# Substitutions in a nanobody against ElaA

The nanobody covered a surface of the Enterobacterales protein ElaA where strands bearing aliphatic and tyrosine side chains met loops rich in proline and acidic residues. All structures and outcomes described here were computed, and none came from a binding measurement.

Target sequence: MDGDDLVGDNRHILGWHQDELVAYARILKSDNESDPVVIGRVIVSDAWRGAKLGQQLMAKTLESCGRHWPDKPLYLGAQAHLQPFYARFGFIPVTDVYDEDGIPHRGMAREVHQA

Starting nanobody: QGQLVESGGGLVQPGGSLRLSCADAGSFDGAMIIGWYRQAPGKERELVARIFGRSNIKYADFVKGRFTISRDNAKSTLYLQMNSLKPEDTAMYYCAKIIYRFPSNRKDYWGQGTRVTVSA

The predicted pose of the binder on its target:
Amino acid sequence: MDGDDLVGDNRHILGWHQDELVAYARILKSDNESDPVVIGRVIVSDAWRGAKLGQQLMAKTLESCGRHWPDKPLYLGAQAHLQPFYARFGFIPVTDVYDEDGIPHRGMAREVHQA
Amino acid sequence: QGQLVESGGGLVQPGGSLRLSCADAGSFDGAMIIGWYRQAPGKERELVARIFGRSNIKYADFVKGRFTISRDNAKSTLYLQMNSLKPEDTAMYYCAKIIYRFPSNRKDYWGQGTRVTVSA
């Protein structure tokens, strides 16, 4: 999976199988220095679920964030049932569960560890 | 709901202290960021201090250990303890709550502000 794609101030992580886009994540950086980097639009096509593509997508996304914004914490809105998946990458819950289009979600954050 | 109400501002001499409070009729638990910002006349609004998530605190460089941000989740209240105040701290101080929802829907909630004046 290959994918850092600079469009303005945002980055995209794209996963391809042949000519078909099968995985996508979007990195949103705010102009406000105090804000975290937001990871949005984490999507894996139905045909590729169970192939660990989600793990590869997250690993690539975190690598890109660490390379470009090493001092910024990360934030994402997770579907609530996927909290264990994101926890493996160091995300912890930081909001209450909330409804989004009938699906429970929870804000999760990954802190920056400084010596 | 995101009605934020600041209090605790006022007139104080240089070197003095104030404690600002921000009450949220709802809950801070849904917020990505909660924090204090300030705006002096003729200047842009700037960060004073903010909490990201549960405990990640950042202070603006001009704070230099003089201010302390804290929260009381049971009371849904955010505080800013301001010590060793200087005339350049004179500004309108705003409480803010920043909520991020999928996919990139940012919502910023601001209070009305509380005025802090530091003069001899």

Numbering is sequential along each chain, not by an antibody scheme. Residues belong to the nanobody unless assigned to ElaA or the target. Each variant was made from and compared with the template, the best design up to that point, which at first was the starting nanobody.

## Variant 1: Phe32 and His101

Phenylalanine in place of Met32, with histidine in place of Arg101, reduced predicted binding. Met32 in CDR1 had rested against ElaA Pro36 and Tyr75, and Arg101 in CDR3 against ElaA Tyr98. The variant could not be placed reliably, and the two effects could not be separated.

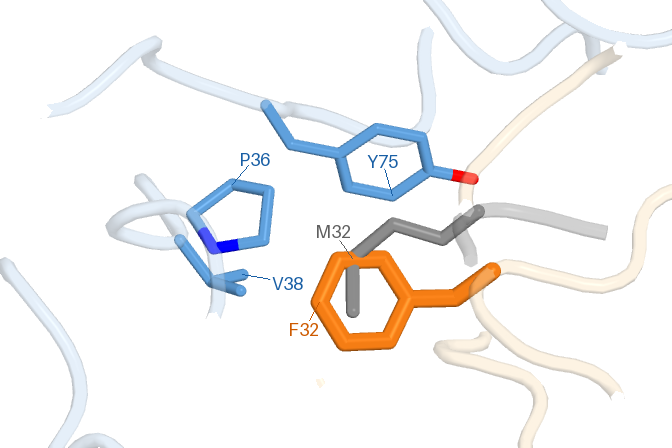
Phenylalanine in place of Met32 near ElaA Pro36, Val38 and Tyr75, with the old side chain gray, the new one orange and target residues blue. Each close-up shows one of several predicted models, with close polar atoms joined by dashes; only those that persist from model to model count as bonds in the text.

## Variant 2: Leu32

Leucine in place of Met32, on its own, ranked far worse. No dependable complex emerged. In this template, branched leucine may have fitted ElaA Pro36 and Tyr75 less readily than flexible methionine.

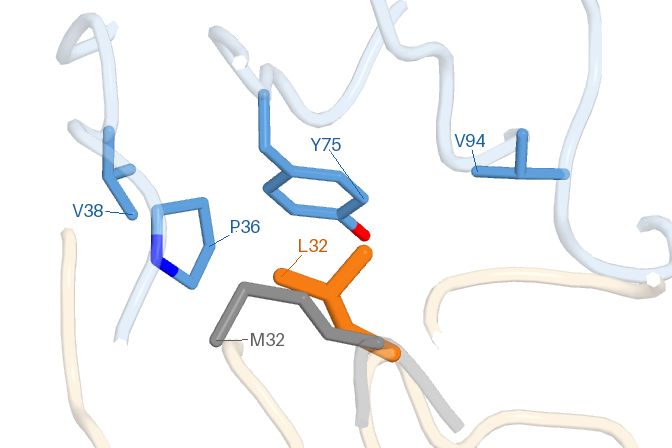
Leucine in place of Met32 near ElaA Pro36, Val38, Tyr75 and Val94.

## Variant 3: Tyr52 and Arg100

Predicted binding was greatly reduced by tyrosine in place of Phe52 and arginine in place of Tyr100. Phe52 in CDR2 had covered ElaA Pro36, Pro73, Tyr75 and Ala109, while Tyr100 in CDR3 met ElaA Leu28, Val38 and Tyr75. An added hydroxyl and charge plausibly suited this largely nonpolar patch poorly, though the new pose was uncertain.

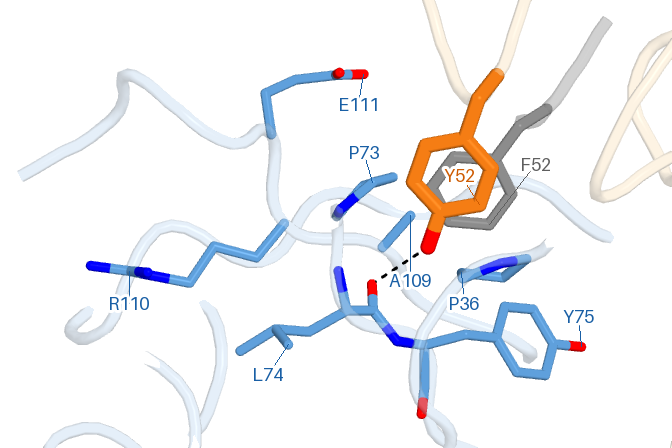
Tyrosine in place of Phe52 among ElaA Pro36, Pro73, Tyr75 and Ala109.

## Variant 4: Leu31 and Asn102

With leucine in place of Ala31 and asparagine in place of Phe102, the design ranked worse. Ala31 in CDR1 had only grazed ElaA Thr95. Phe102 in CDR3 had leaned on ElaA Arg41, its backbone hydrogen bonded to ElaA Glu100. No trustworthy pose showed what replaced these contacts.

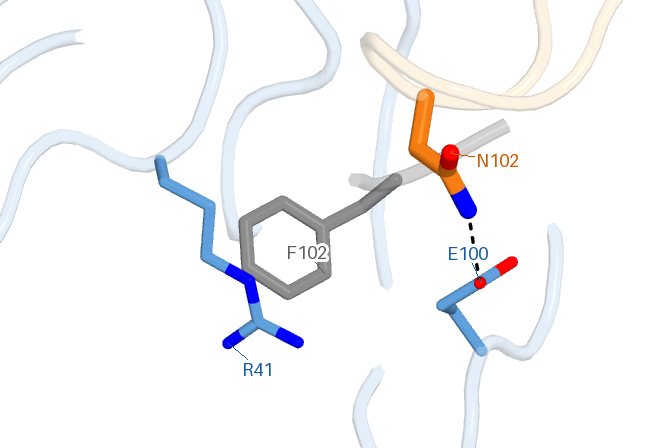
Asparagine in place of Phe102 beside ElaA Arg41 and Glu100.

## Variant 5: Ser30 and Asn33

Serine in place of Gly30 and asparagine in place of Ile33, both in CDR1, ranked far worse. Gly30 had brushed ElaA Thr95 and Asp96, and Ile33 had lain against ElaA Asp35 and Pro36. The binding mode was unresolved, leaving lost loop freedom and lost nonpolar packing as possible causes.

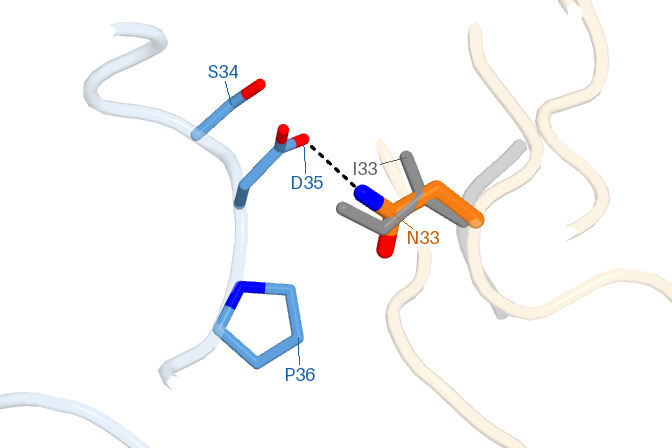
Asparagine in place of Ile33 beside ElaA Ser34, Asp35 and Pro36.

## Variant 6: Asn102

Taken alone, asparagine in place of Phe102 reduced predicted binding. Placement was again unreliable, so this substitution could account for the decline in variant 4 without Leu31. A small amide probably could not replace the ring's broad contact with ElaA Arg41.

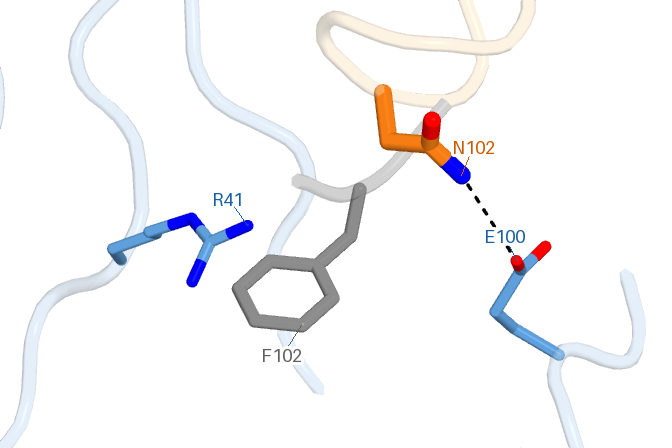
Asparagine in place of Phe102, with ElaA Arg41 and Glu100.

## Variant 7: Asp56 and Trp102

Aspartate in place of Asn56, with tryptophan in place of Phe102, greatly improved predicted binding, and both entered the template. In CDR2, Asp56 stayed against ElaA Glu111 but exchanged asparagine's hydrogen bond to that residue for one to the backbone of ElaA Val112. Nearby, Phe52 reached ElaA Glu111, and Arg54 engaged ElaA Ile92 and Glu111.

Where phenylalanine had met ElaA Arg41, Trp102 lay against ElaA Gly77, Glu100 and His105. It hydrogen bonded to the backbone of ElaA Gly40 and, through its own backbone, to ElaA Tyr98. The indole's size and NH donor may have suited the space over the target's glycines, but neither substitution was tested alone.

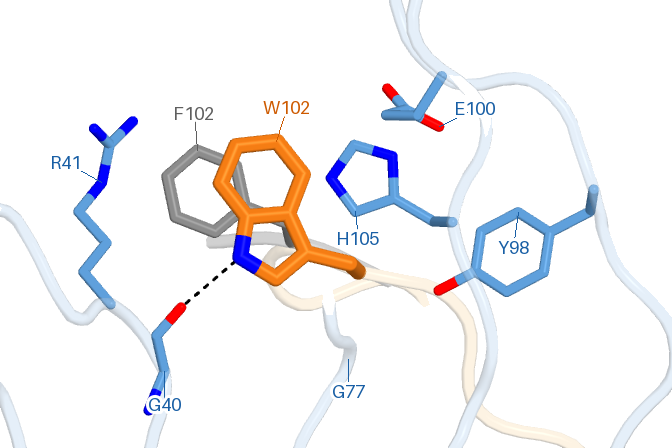
Tryptophan in place of Phe102 among ElaA Gly40, Arg41, Gly77, Tyr98, Glu100 and His105.

## Variant 8: Lys56 and Trp100

Lysine in place of Asp56 and tryptophan in place of Tyr100 ranked far worse than the new template. Asp56 had bonded to the backbone of ElaA Val112, and Tyr100 had contacted ElaA Val38 and Tyr75. Lysine's side chain cannot accept a hydrogen bond, a possible cause, but without a credible pose the loss could not be assigned.

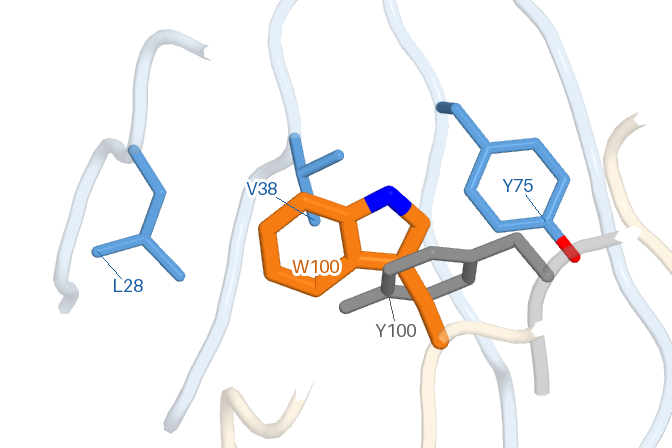
Tryptophan in place of Tyr100 near ElaA Leu28, Val38 and Tyr75.

## Variant 9: Phe56 and His98

Phenylalanine in place of Asp56, with histidine in place of Ile98, sharply reduced predicted binding. Phe56 touched ElaA Ile92 and Glu111 but lacked the bond to ElaA Val112. In CDR3, Ile98 had skimmed ElaA Asp35, whereas His98 made no lasting contact. Arg54 moved from ElaA Ile92 and Pro93 to ElaA Val94 and a salt bridge with ElaA Asp96, which apparently did not compensate.

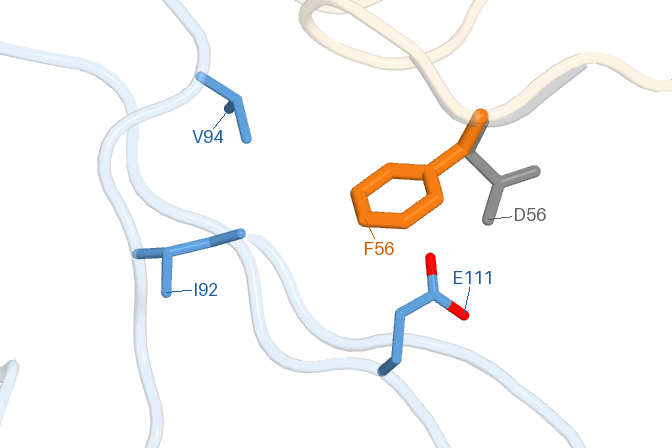
Phenylalanine in place of Asp56 near ElaA Ile92, Val94 and Glu111, with the old binder laid onto the new pose.

## Variant 10: Ser33 and Lys52

The variant with serine in place of Ile33 and lysine in place of Phe52 ranked far worse. Both original side chains had rested on ElaA Pro36, with Phe52 extending across ElaA Pro73, Tyr75, Ala109 and Glu111. The polar replacements probably removed nonpolar cover, although their own contacts remained undetermined.

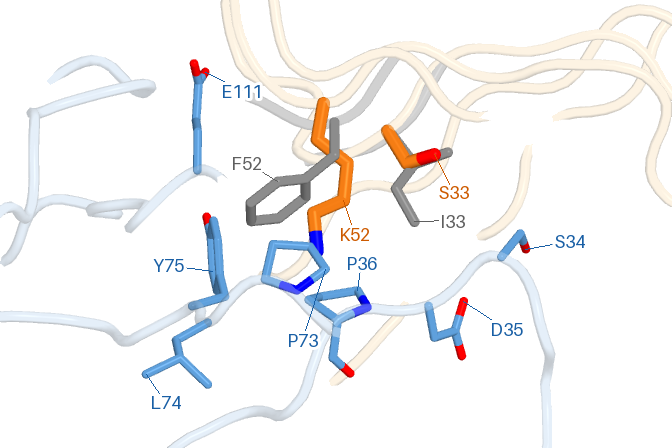
Lysine in place of Phe52 and serine in place of Ile33 near ElaA Pro36, Pro73 and Tyr75, with the variant laid onto the earlier pose.

## Variant 11: Ala53

Predicted binding improved with alanine in place of Gly53, which was carried forward. This CDR2 glycine had made only glancing contact with ElaA Val94, Ala109 and Glu111, whereas alanine settled against the glutamate. The Asp56 backbone gained a hydrogen bond to ElaA Glu111, and Trp102 gained contact with ElaA Val38 and Gly40, while Phe52, Arg54 and Tyr100 gave up some contact. The methyl group may have filled a gap or steadied the turn.

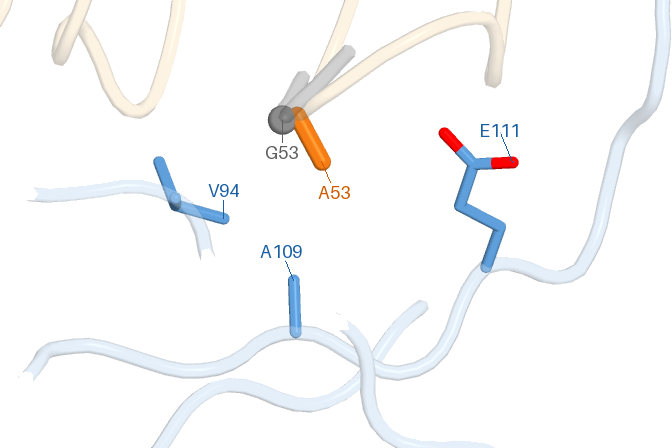
Alanine in place of Gly53 near ElaA Val94, Ala109 and Glu111.

## Variant 12: Pro101 and Ser102

Proline in place of Arg101 and serine in place of Trp102 greatly reduced predicted binding. Pro101 scarcely reached ElaA Tyr98, on which arginine had rested. Ser102 merely brushed ElaA Glu100, losing tryptophan's packing against ElaA Val38, Gly40 and Arg41 and its backbone bond to ElaA Tyr98. Both replacements seemed too short to span this surface.

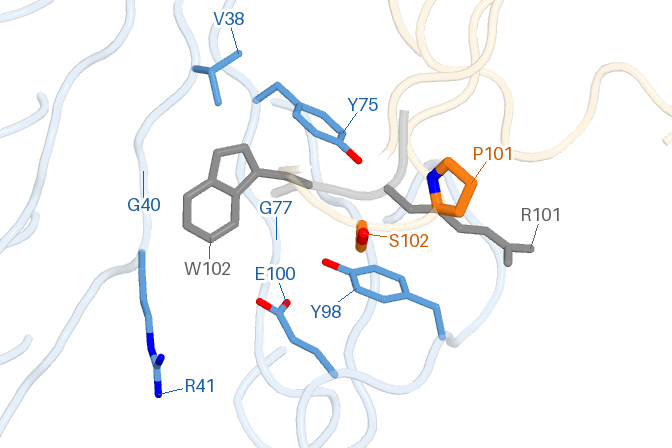
Serine in place of Trp102 and proline in place of Arg101 near ElaA Val38, Gly40, Arg41 and Tyr98.

## Variant 13: Tyr56 and Tyr102

Tyrosine in place of both Asp56 and Trp102 ranked far worse. Asp56 had hydrogen bonded along the target loop from Glu111 to His113, and Trp102 had covered ElaA Val38, Gly40 and Arg41. No convincing pose was found. Like variants 8 and 9, this suggested a preference for a compact acceptor at position 56, though each carried a second substitution.

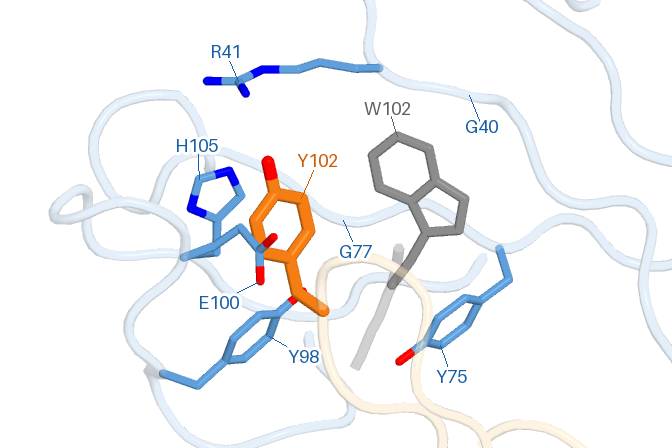
Tyrosine in place of Trp102 near ElaA Gly40, Arg41 and Tyr98, with the variant laid onto the earlier pose.

## Variant 14: Ala30

Alanine in place of Gly30 strongly reduced predicted binding. Glycine had lightly touched ElaA Val94 and Thr95, and alanine was similarly marginal at ElaA Tyr75 and Thr95. The nanobody shifted, however. Framework residues Tyr37 and Leu47 lost contacts with the target's Glu33 and Ser34 loop, and Asp29 gained a backbone bond to ElaA Asp96 while bringing their negative charges close. Glycine may have allowed a loop shape that alanine disfavored.

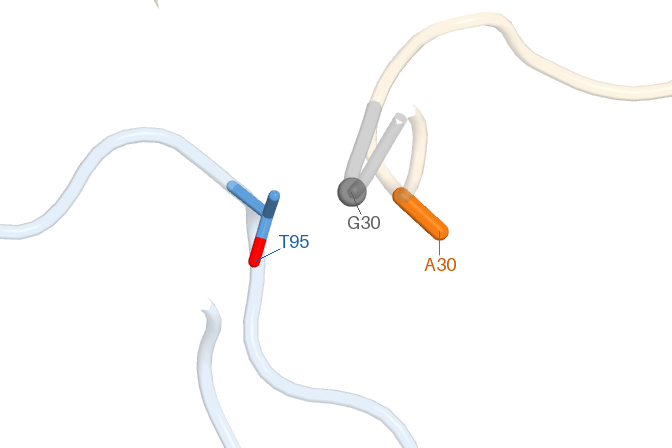
Alanine in place of Gly30 beside ElaA Thr95, with the old binder laid onto the new pose.

## Variant 15: Leu58

With leucine in place of Lys58 in CDR2, the design ranked worse. Leucine still touched ElaA Glu33 but could not keep lysine's salt bridge to it, suggesting that the charge mattered. Tyr100 also lost its backbone bond to ElaA Tyr75, and Trp102 its contact with ElaA Val38 and Gly40.

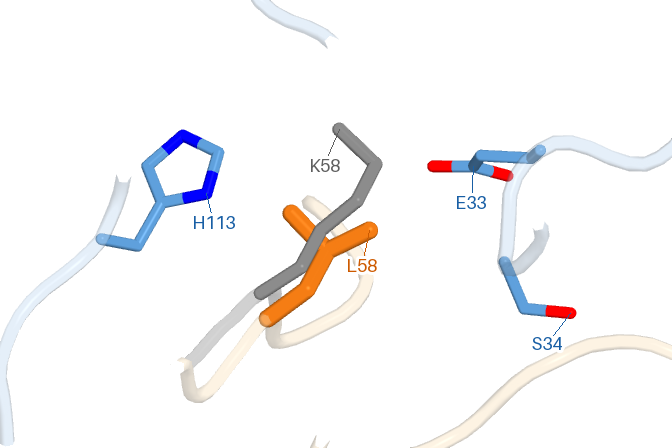
Leucine in place of Lys58 near ElaA Glu33, Ser34 and His113.

## Variant 16: Leu32 and Trp100

Leucine in place of Met32, together with tryptophan in place of Tyr100, improved predicted binding, and both were kept. Leu32 retained contact with ElaA Pro36 and Tyr75 and added ElaA Val94. Trp100 preserved tyrosine's packing and backbone bond with ElaA Tyr75 while reaching ElaA Pro36 and Val38. Arg101 gained a salt bridge to ElaA Asp96, and Phe52 left ElaA Tyr75.

Leu32 alone, and Trp100 paired with Lys56, had ranked far worse on earlier templates. The two side chains may have complemented each other on their shared patch, or the intervening substitutions may have accommodated them.

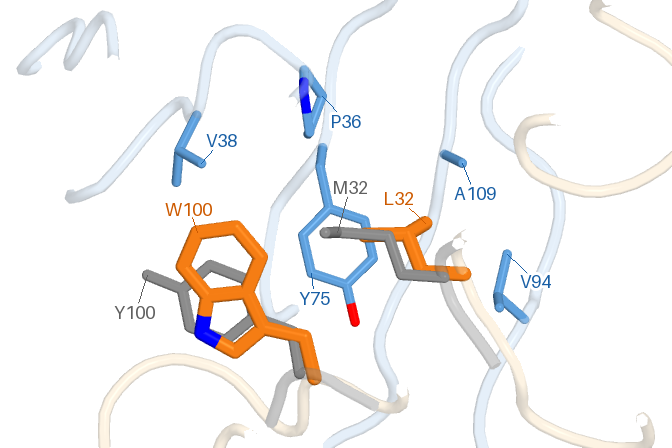
Tryptophan in place of Tyr100 and leucine in place of Met32 among ElaA Pro36, Val38, Tyr75, Val94 and Ala109.

## The resulting design and what ElaA favored

Variant 16 was the best overall and ranked far better than the start. It carried Leu32, Ala53, Asp56, Trp100 and Trp102, and its interface was predicted with confidence.

Final nanobody: QGQLVESGGGLVQPGGSLRLSCADAGSFDGALIIGWYRQAPGKERELVARIFARSDIKYADFVKGRFTISRDNAKSTLYLQMNSLKPEDTAMYYCAKIIWRWPSNRKDYWGQGTRVTVSA

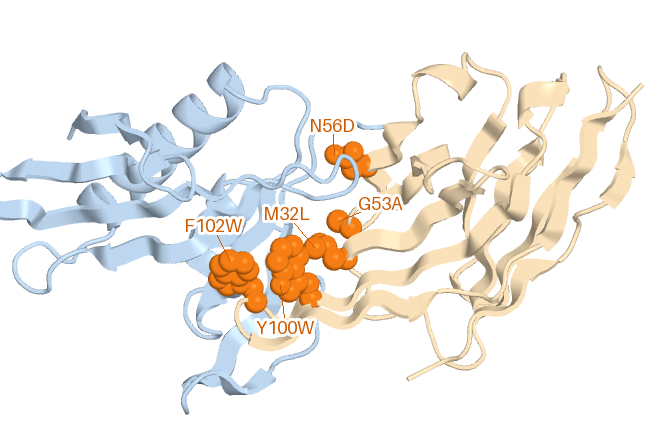
The final complex, with ElaA pale blue, the nanobody pale orange and side chains that differ from the start as orange spheres.

The predictions favored a nonpolar center over ElaA Pro36, Val38 and Tyr75, supplied by Phe52 and the pair of Leu32 and Trp100. Beside it they favored a large aromatic at position 102, where tryptophan ended against ElaA Leu28, Val38 and Gly77. Along the target loop from Glu111 to His113, they favored compact side chains: alanine at 53 for packing and aspartate at 56 for hydrogen bonds to the target backbone. At the acidic rim, Lys58, Arg101 and Arg106 paired with ElaA Glu33, Asp96 and Asp35, respectively.

Single substitutions argued against enlarging Gly30, removing the charge at 58, putting a small polar residue at 102, or introducing Leu32 alone into the starting design. Paired substitutions argued, less directly, against polar residues at 33, positive charges at 52 or 100, and long or bulky side chains at 56.